# A nanobody against 40S ribosomal protein S12

The starting design is a nanobody that sits across loops, a short strand and the last helix of 40S ribosomal protein S12 from Sar.

Target: MAEDAPAAAPVATEEVAPAAAATTTEVGKEEVITHLDALKVVLRKSAAINGLRRGLHETAKVLDNGTARLCLLAADCDNPEYVKLIKALCGTKVALLEIESREVLGQWCGLTKFNEEGEVRKAVKTSVAAITDFGEDSKELAILLAHVKKASA

Starting nanobody: EVQLVESGGGVVQPGGSLRLSCAASGFTFSSYAMSWVRQAPGKGPEWVSSISKSGKLPLYADSVKGRFTISRDNSKNTLYLQMNSLRPEDTALYYCAKELGGLLSFEYSSQGTLVTVSS

In silico complex, binder last:
Amino acid sequence: MAEDAPAAAPVATEEVAPAAAATTTEVGKEEVITHLDALKVVLRKSAAINGLRRGLHETAKVLDNGTARLCLLAADCDNPEYVKLIKALCGTKVALLEIESREVLGQWCGLTKFNEEGEVRKAVKTSVAAITDFGEDSKELAILLAHVKKASA
Amino acid sequence: EVQLVESGGGVVQPGGSLRLSCAASGFTFSSYAMSWVRQAPGKGPEWVSSISKSGKLPLYADSVKGRFTISRDNSKNTLYLQMNSLRPEDTALYYCAKELGGLLSFEYSSQGTLVTVSS
């Protein structure tokens, strides 16, 4: 009757495999998601080698002196003069990607504070950032660059 | 100054192959990523492919992925584009381009090499 008590509670491990398989079959539908996921990785790698500039002053400086490779602008930036300046500085030479919000951009750029438990206490919002150095080559970098070049050509 | 000279274009039937070359001079070739850009009649320029300065990170537009192969030989200062399974929509003037600091910044000559794919 209960001879083989089903410690099959580990049956939950079987569900992991189907979920993983499902994510690999929708390649064509994940083009936008793929480049945004790639961007997060690229931002992390760039920040690790001090290749990431955040905020208007630092970003405008690297756009103006020609060292910026890619610029990121929050779609919810609430200062139209700020947006106009960044777009003018990018011109036709530096690609500009819009990110959904200042909060998301701040989080992806590593503008966070931690509490005593080591957990993220809050993300500091930013309206703009620029990458000056991507760091190591990676598959994520290739995905991001292909997206940027496709949209620009 | 910077010079980029493309060659290898021509007329080919659909399904055919061509190999484009670009001889570079006037700059340190191995220090720059390079690109191929094409412009079909009546259309704006279209990015085709790029390759990192080392040659180890090739990139392709979706329209050519699997059919075109970019490569470079830094010892000969030459960029290549192997084009297979050519289609009529690949008909265009092809330019090689030196990438500048910004990802949308290119320096290239105005010559290009013409590829025509037609029956």
């Amino acid at each position: 009757m209960a001879e083989d008590a089903p410690a099959a509670a580990p049956v939950a491990t079987e569900e992991v495999a189907p979920a993983a398989a499902a994510t690999t079959t929708e390649v064509g539908k994940e083009e936008v998601i793929t480049h945004l996921d790639a961007l997060k990785v690229v931002l992390r790698k760039s920040a690790a080698i001090n290749g990431l500039r955040r905020g208007l002053h630092e970003t405008a400086k690297v756009l103006d002196n020609g060292t910026a490779r890619l610029c990121l602008l929050a779609a919810d930036c609430d200062n139209p003069e700020y947006v106009k300046l960044i777009k003018a500085l990018c011109g036709t030479k530096v690609a500009l990607l819009e990110i959904e919000s200042r909060e998301v951009l701040g989080q992806w750029c590593g503008l966070t504070k931690f509490n005593e438990e080591g957990e993220v206490r809050k993300a500091v919002k930013t309206s703009v950032a620029a990458i000056t150095d991507f760091g190591e080559d990676s598959k994520e970098l290739a995905i991001l660059l292909a997206h940027v070049k496709k949209a620009s050509a | 100054e910077v010079q980029l000279v493309e060659s290898g274009g021509g007329v080919v039937q659909p399904g055919g192959s061509l190999r484009l070359s670009c001889a570079a001079s006037g700059f340190t070739f191995s220090s720059y990523a390079m690109s191929w850009v094409r412009q079909a009649p009546g259309k704006g320029p279209e990015w085709v492919s790029s390759i990192s300065k080392s040659g180890k990170l090739p990139l392709y537009a979706d329209s050519v992925k699997g059919r075109f192969t970019i490569s470079r030989d830094n010892s000969k200062n030459t960029l290549y584009l192997q084009m297979n399974s050519l289609r009529p929509e690949d008909t265009a003037l092809y330019y090689c381009a030196k990438e500048l600091g910004g990802l949308l910044s290119f320096e290239y000559s105005s010559q290009g090499t013409l590829v025509t794919v037609s029956s």

Numbering runs sequentially along each chain, without an antibody scheme. The binder's W47, S50, L57 and L59 lie along the target helix bearing L141, A142, L145 and K149. Binder D62 and E99 form salt bridges with target K150 and K149, respectively. In the binder's third hypervariable loop, G101 and L103 meet target R69, while L104 and S105 meet target K93.

All structures here are computer models, and every effect on binding is predicted from them rather than measured. Each variant is built on, and compared with, the best design so far, called the template.

## G to E at position 101

What does an acid do beside target R69? The mutation is predicted to weaken binding. Binder G101 hydrogen-bonds to that arginine through its backbone, whereas the glutamate variant has no reliable pose. The side chain may be hard to accommodate.

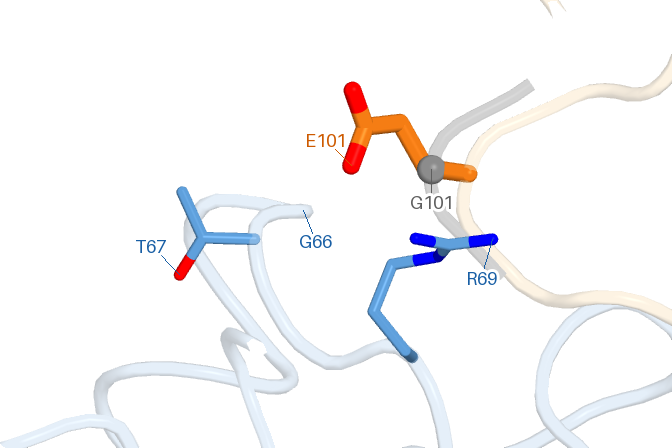
G to E at position 101, with the old residue gray, the new one orange and target G66, T67 and R69 blue. Each close-up shows one of several predicted models, with close polar atoms joined by dashes; the text counts only contacts that most of the models share.

## G to F at position 101

How does an uncharged ring fare here? Phenylalanine scores below the template. Glycine's backbone bond again gives way to an uncertain placement, which suggests that bulk is the problem shared with glutamate.

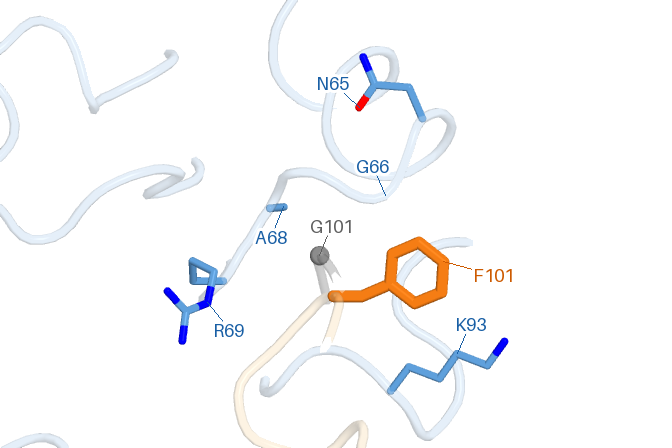
G to F at position 101, with target N65, G66, A68, R69 and K93.

## G to A at position 101

And a single methyl group? Alanine is favored by the calculation. It keeps the backbone bond to target R69 and adds contact with target T67, probably filling a small space that glycine leaves empty. This variant becomes the template.

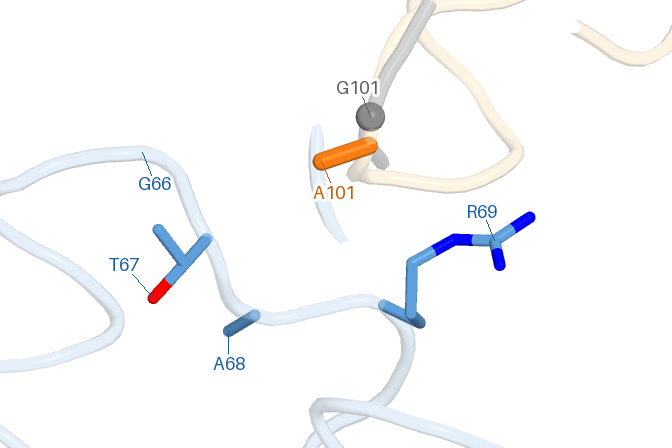
G to A at position 101, with target G66, T67, A68 and R69.

## S to D at position 105

What follows from a negative charge next to target K93? Aspartate is predicted to strengthen binding greatly, and is carried forward. Like serine, it rests against K93 and pairs with it backbone to backbone, though serine's additional hydrogen bond is gone. Elsewhere, binder W47 gains contact with target K150. Attraction to K93 is a plausible cause, although this model shows no salt bridge between them.

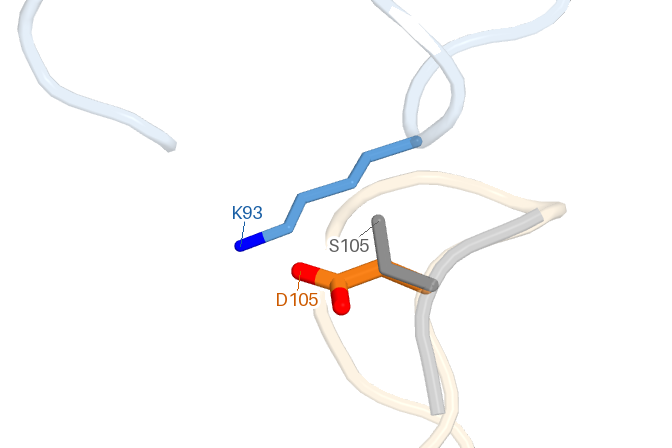
S to D at position 105, beside target K93.

## D to Y at position 105

Suppose tyrosine takes that place? The variant scores far below the template. Tyrosine still touches target K93, but the backbone pairing disappears, the binder shifts, and its W47 leaves target K150. Both the lost charge and the added bulk may contribute.

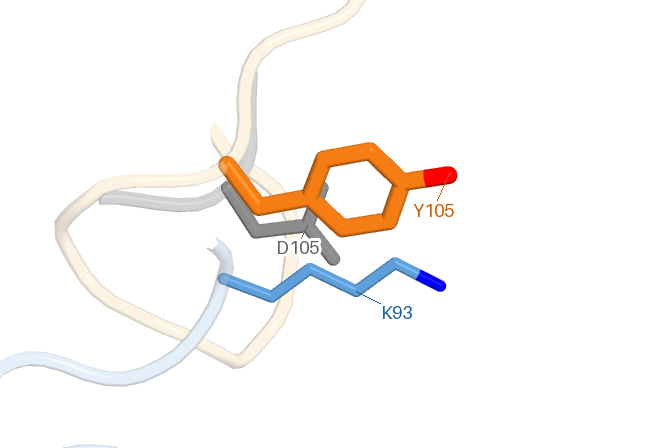
D to Y at position 105, beside target K93.

## A to S at position 101

What does adding a hydroxyl to alanine do? It is predicted to be harmful. Serine keeps the contacts with target T67 and R69 and even adds a hydrogen bond to the backbone of target G66. The contacts do not explain the loss, though stripping water from a hydroxyl can cost more than a new bond repays.

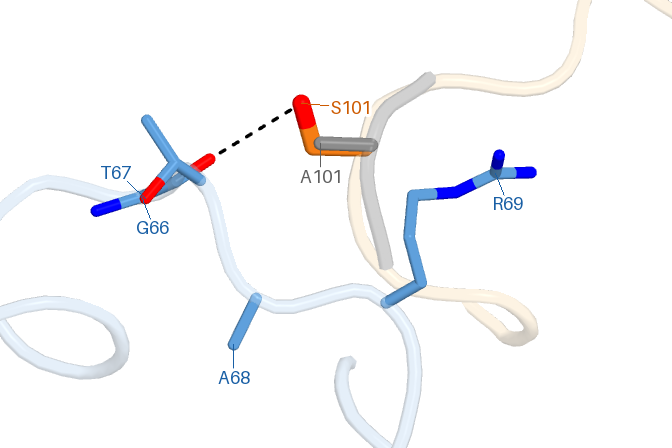
A to S at position 101, with target G66, T67, A68 and R69.

## E to R at position 99

What happens when this charge is reversed? The variant is expected to be a much weaker binder. Glutamate forms a salt bridge with target K149, while with arginine the binder cannot be placed with confidence. Repulsion probably replaces attraction.

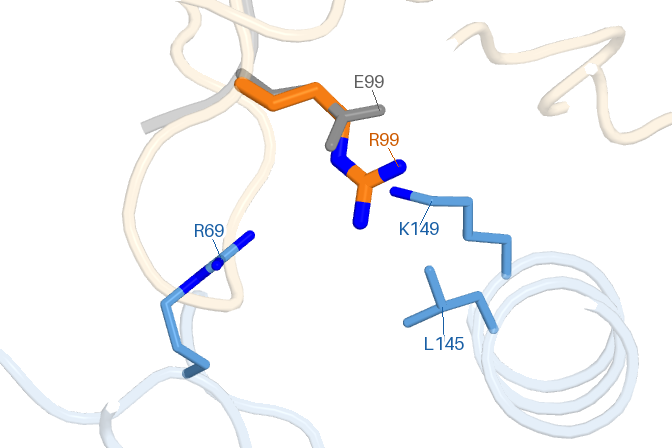
E to R at position 99, laid onto the template's pose, with target R69, L145 and K149.

## L to V at position 100

How does a shorter hydrophobic side chain compare? Valine is disfavored by the calculation. Both residues only graze target R69, so the contacts offer no explanation. Valine's branching near the backbone might alter the loop's shape.

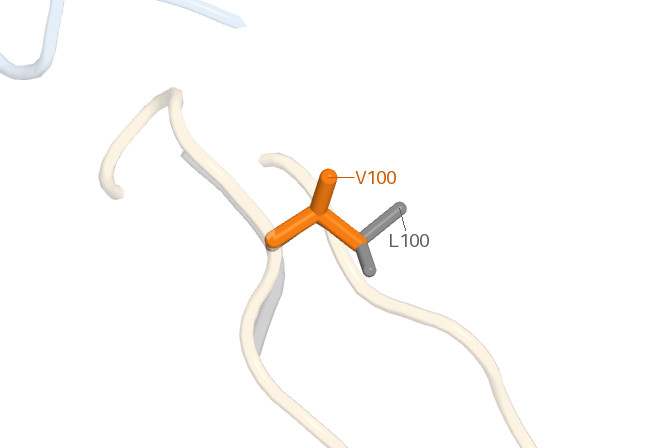
L to V at position 100, with no target residue near enough to draw.

## L to W at position 104

What if this leucine becomes tryptophan? The mutation is predicted to weaken binding. Tryptophan keeps the backbone bond to target K93 and the packing against target K93, A95 and S152, so its size brings no new partners. Another backbone bond to K93 passes from binder D105 to L103, suggesting that the loop adjusts at some cost.

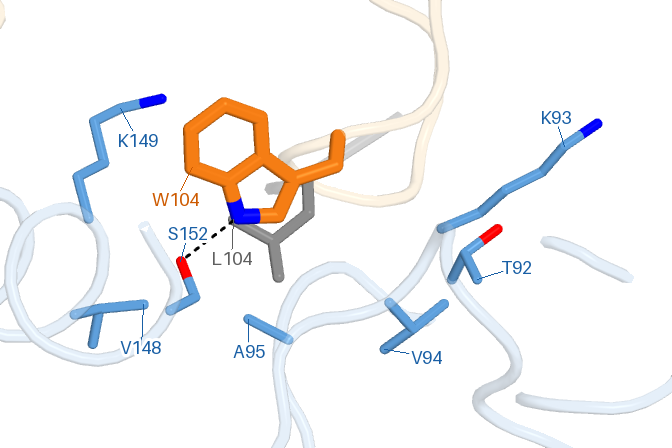
L to W at position 104, with target residues including K93, A95, V148 and S152.

## F to K at position 106

What comes of trading this ring for a positive charge? Lysine is predicted to be very harmful. Phenylalanine only brushes target K149, yet the variant has no dependable pose. The two lysines may repel each other, and the ring may also support the binder's own loop.

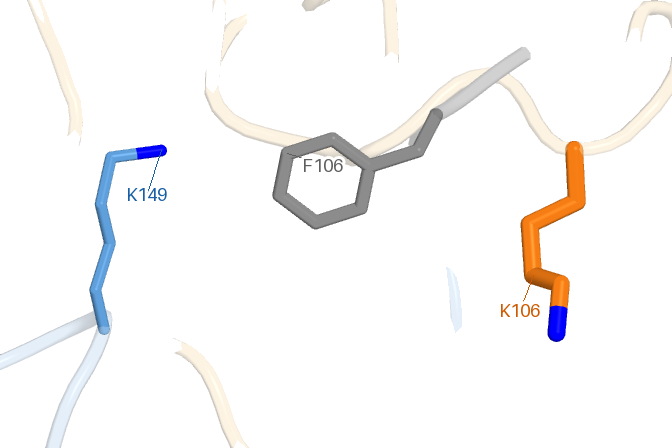
F to K at position 106, laid onto the template's pose, beside target K149.

## D to G at position 105

What if the side chain here is removed altogether? Glycine scores far below the template. The backbone bond to target K93 survives, and binder L103 gains one too, but aspartate's packing against the lysine is lost. The side chain therefore seems important, although glycine's flexibility could add to the penalty.

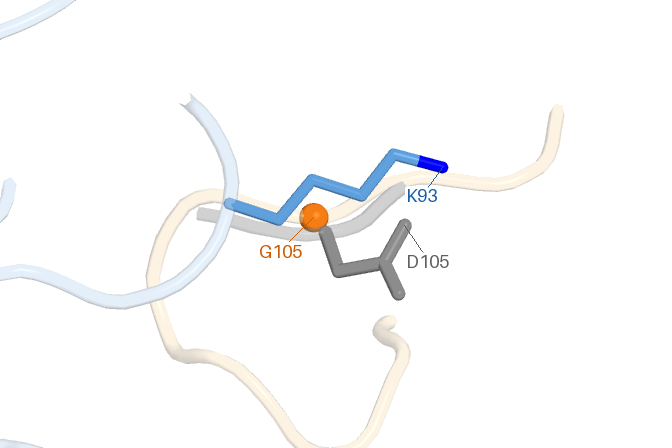
D to G at position 105, beside target K93.

## F to Y at position 106

How does a hydroxyl on this ring fare? It is predicted to be helpful, and the variant becomes the template. Where phenylalanine hardly reaches target K149, tyrosine hydrogen-bonds to it, and binder L104 gains contact with target V148. Keeping the ring while giving the lysine a polar partner is the likely benefit.

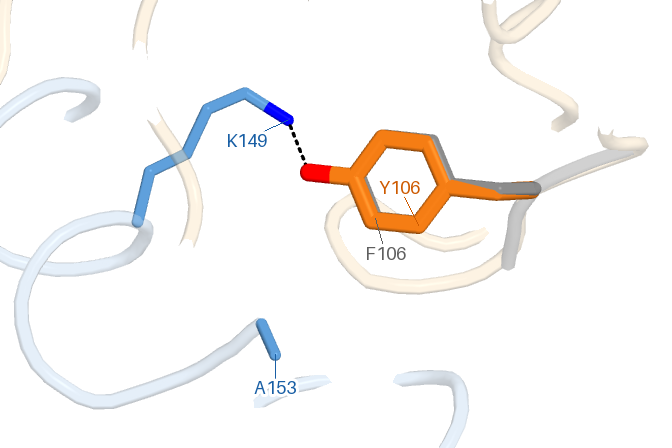
F to Y at position 106, with the old binder laid onto the new pose near target K149 and A153.

## L to I at position 103

Does it matter where this side chain branches? Isoleucine is expected to make a weaker binder. It retains leucine's backbone bonds to target R69 and K149 and its packing against target R69, F134, L145 and V148, but exchanges target L70 for A95. Binder L59 and L104 gain contact with K149, apparently without compensating. Leucine's shape probably suits this largely hydrophobic pocket better.

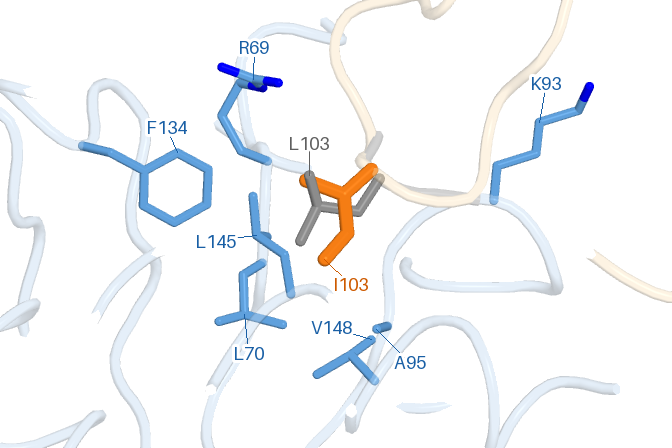
L to I at position 103, with target residues including R69, L70, A95, F134, L145 and V148.

## L to Y at position 104

What does tyrosine do in place of this leucine? It is predicted to be harmless, scoring about level with the template, which keeps leucine. Tyrosine preserves leucine's contacts and adds a hydrogen bond to the backbone of target V148, while binder S50 loses touch with target K149. The gain and loss may cancel.

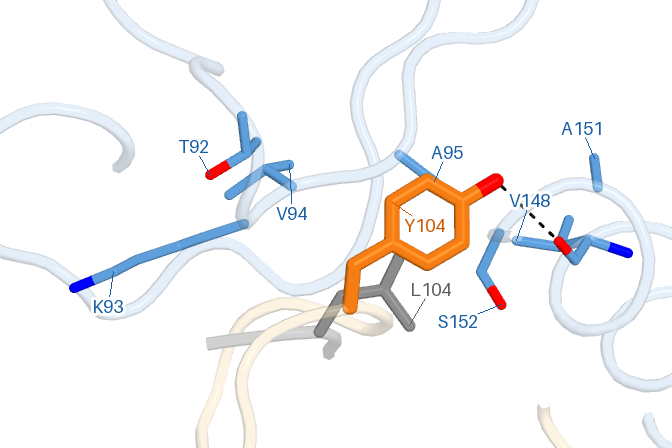
L to Y at position 104, with target residues including K93, A95, V148 and S152.

## D to E at position 105

What about the same charge on a longer side chain? Glutamate is disfavored by the calculation. In the current template, aspartate makes both a salt bridge and a backbone bond with target K93. Glutamate keeps the bridge and the packing but loses that bond. Binder G102 also loses its backbone bond to target A68, and binder L104 its contact with target V148. Fitting the extra length may pull the loop out of register.

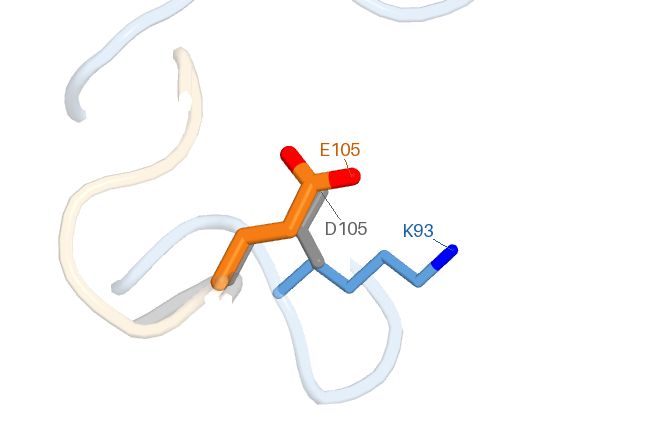
D to E at position 105, beside target K93.

## L to W at position 103

How does the pocket respond to a large aromatic group? Tryptophan is predicted to weaken binding sharply. It keeps the backbone bonds and reaches target L141 and L144, but stops packing against target R69. Binder S52 gains a hydrogen bond to target D137, while binder D105 loses its salt bridge to target K93. The ring seems to fit only by disturbing its surroundings.

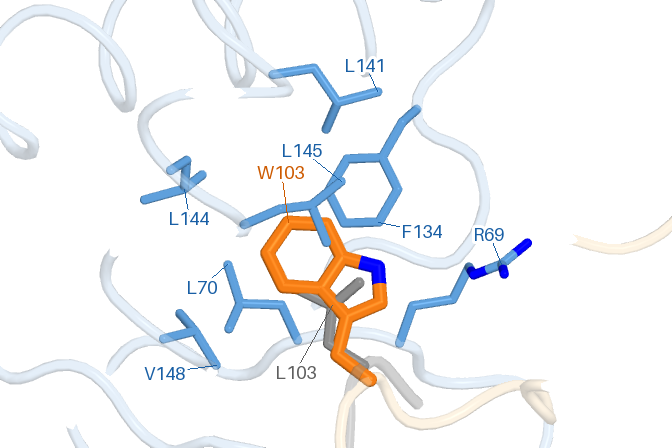
L to W at position 103, with the old binder laid onto the new pose near target R69, L70, F134, L141, L144, L145 and V148.

## The final design and what the target wants

The best design carries G to A at position 101, S to D at position 105 and F to Y at position 106. Its interface is modelled with confidence, and it is expected to be a much stronger binder than the start.

Final nanobody: EVQLVESGGGVVQPGGSLRLSCAASGFTFSSYAMSWVRQAPGKGPEWVSSISKSGKLPLYADSVKGRFTISRDNSKNTLYLQMNSLRPEDTALYYCAKELAGLLDYEYSSQGTLVTVSS

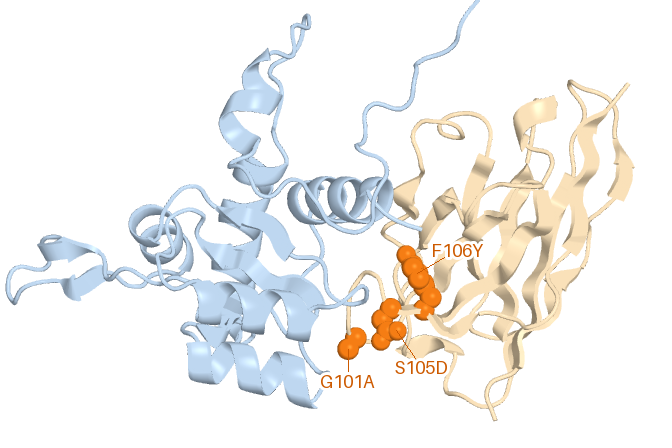
The final complex, with the target pale blue, the binder pale orange and the side chains that differ from the start as orange spheres.

The predictions favor a binder loop whose backbone, from positions 102 to 105, pairs with target A68, R69 and K93. Leucine is preferred at binder position 103, in the pocket lined by target L70, F134, L145 and V148. Binder position 101 suits alanine, and position 104 takes leucine or tyrosine.

They also favor acidic or polar partners for the target's lysines: binder D105 for K93, and binder E99 and Y106 for K149. The salt bridge from binder D62 to target K150 and the packing by binder W47, S50, L57 and L59 complete the interface, though no variant tests them.

In the binder, the calculations argue against positive charge at 99 or 106, valine at 100, bulky or polar side chains at 101, isoleucine at 103, tryptophan at 103 or 104, and replacing the aspartate at 105, even with glutamate.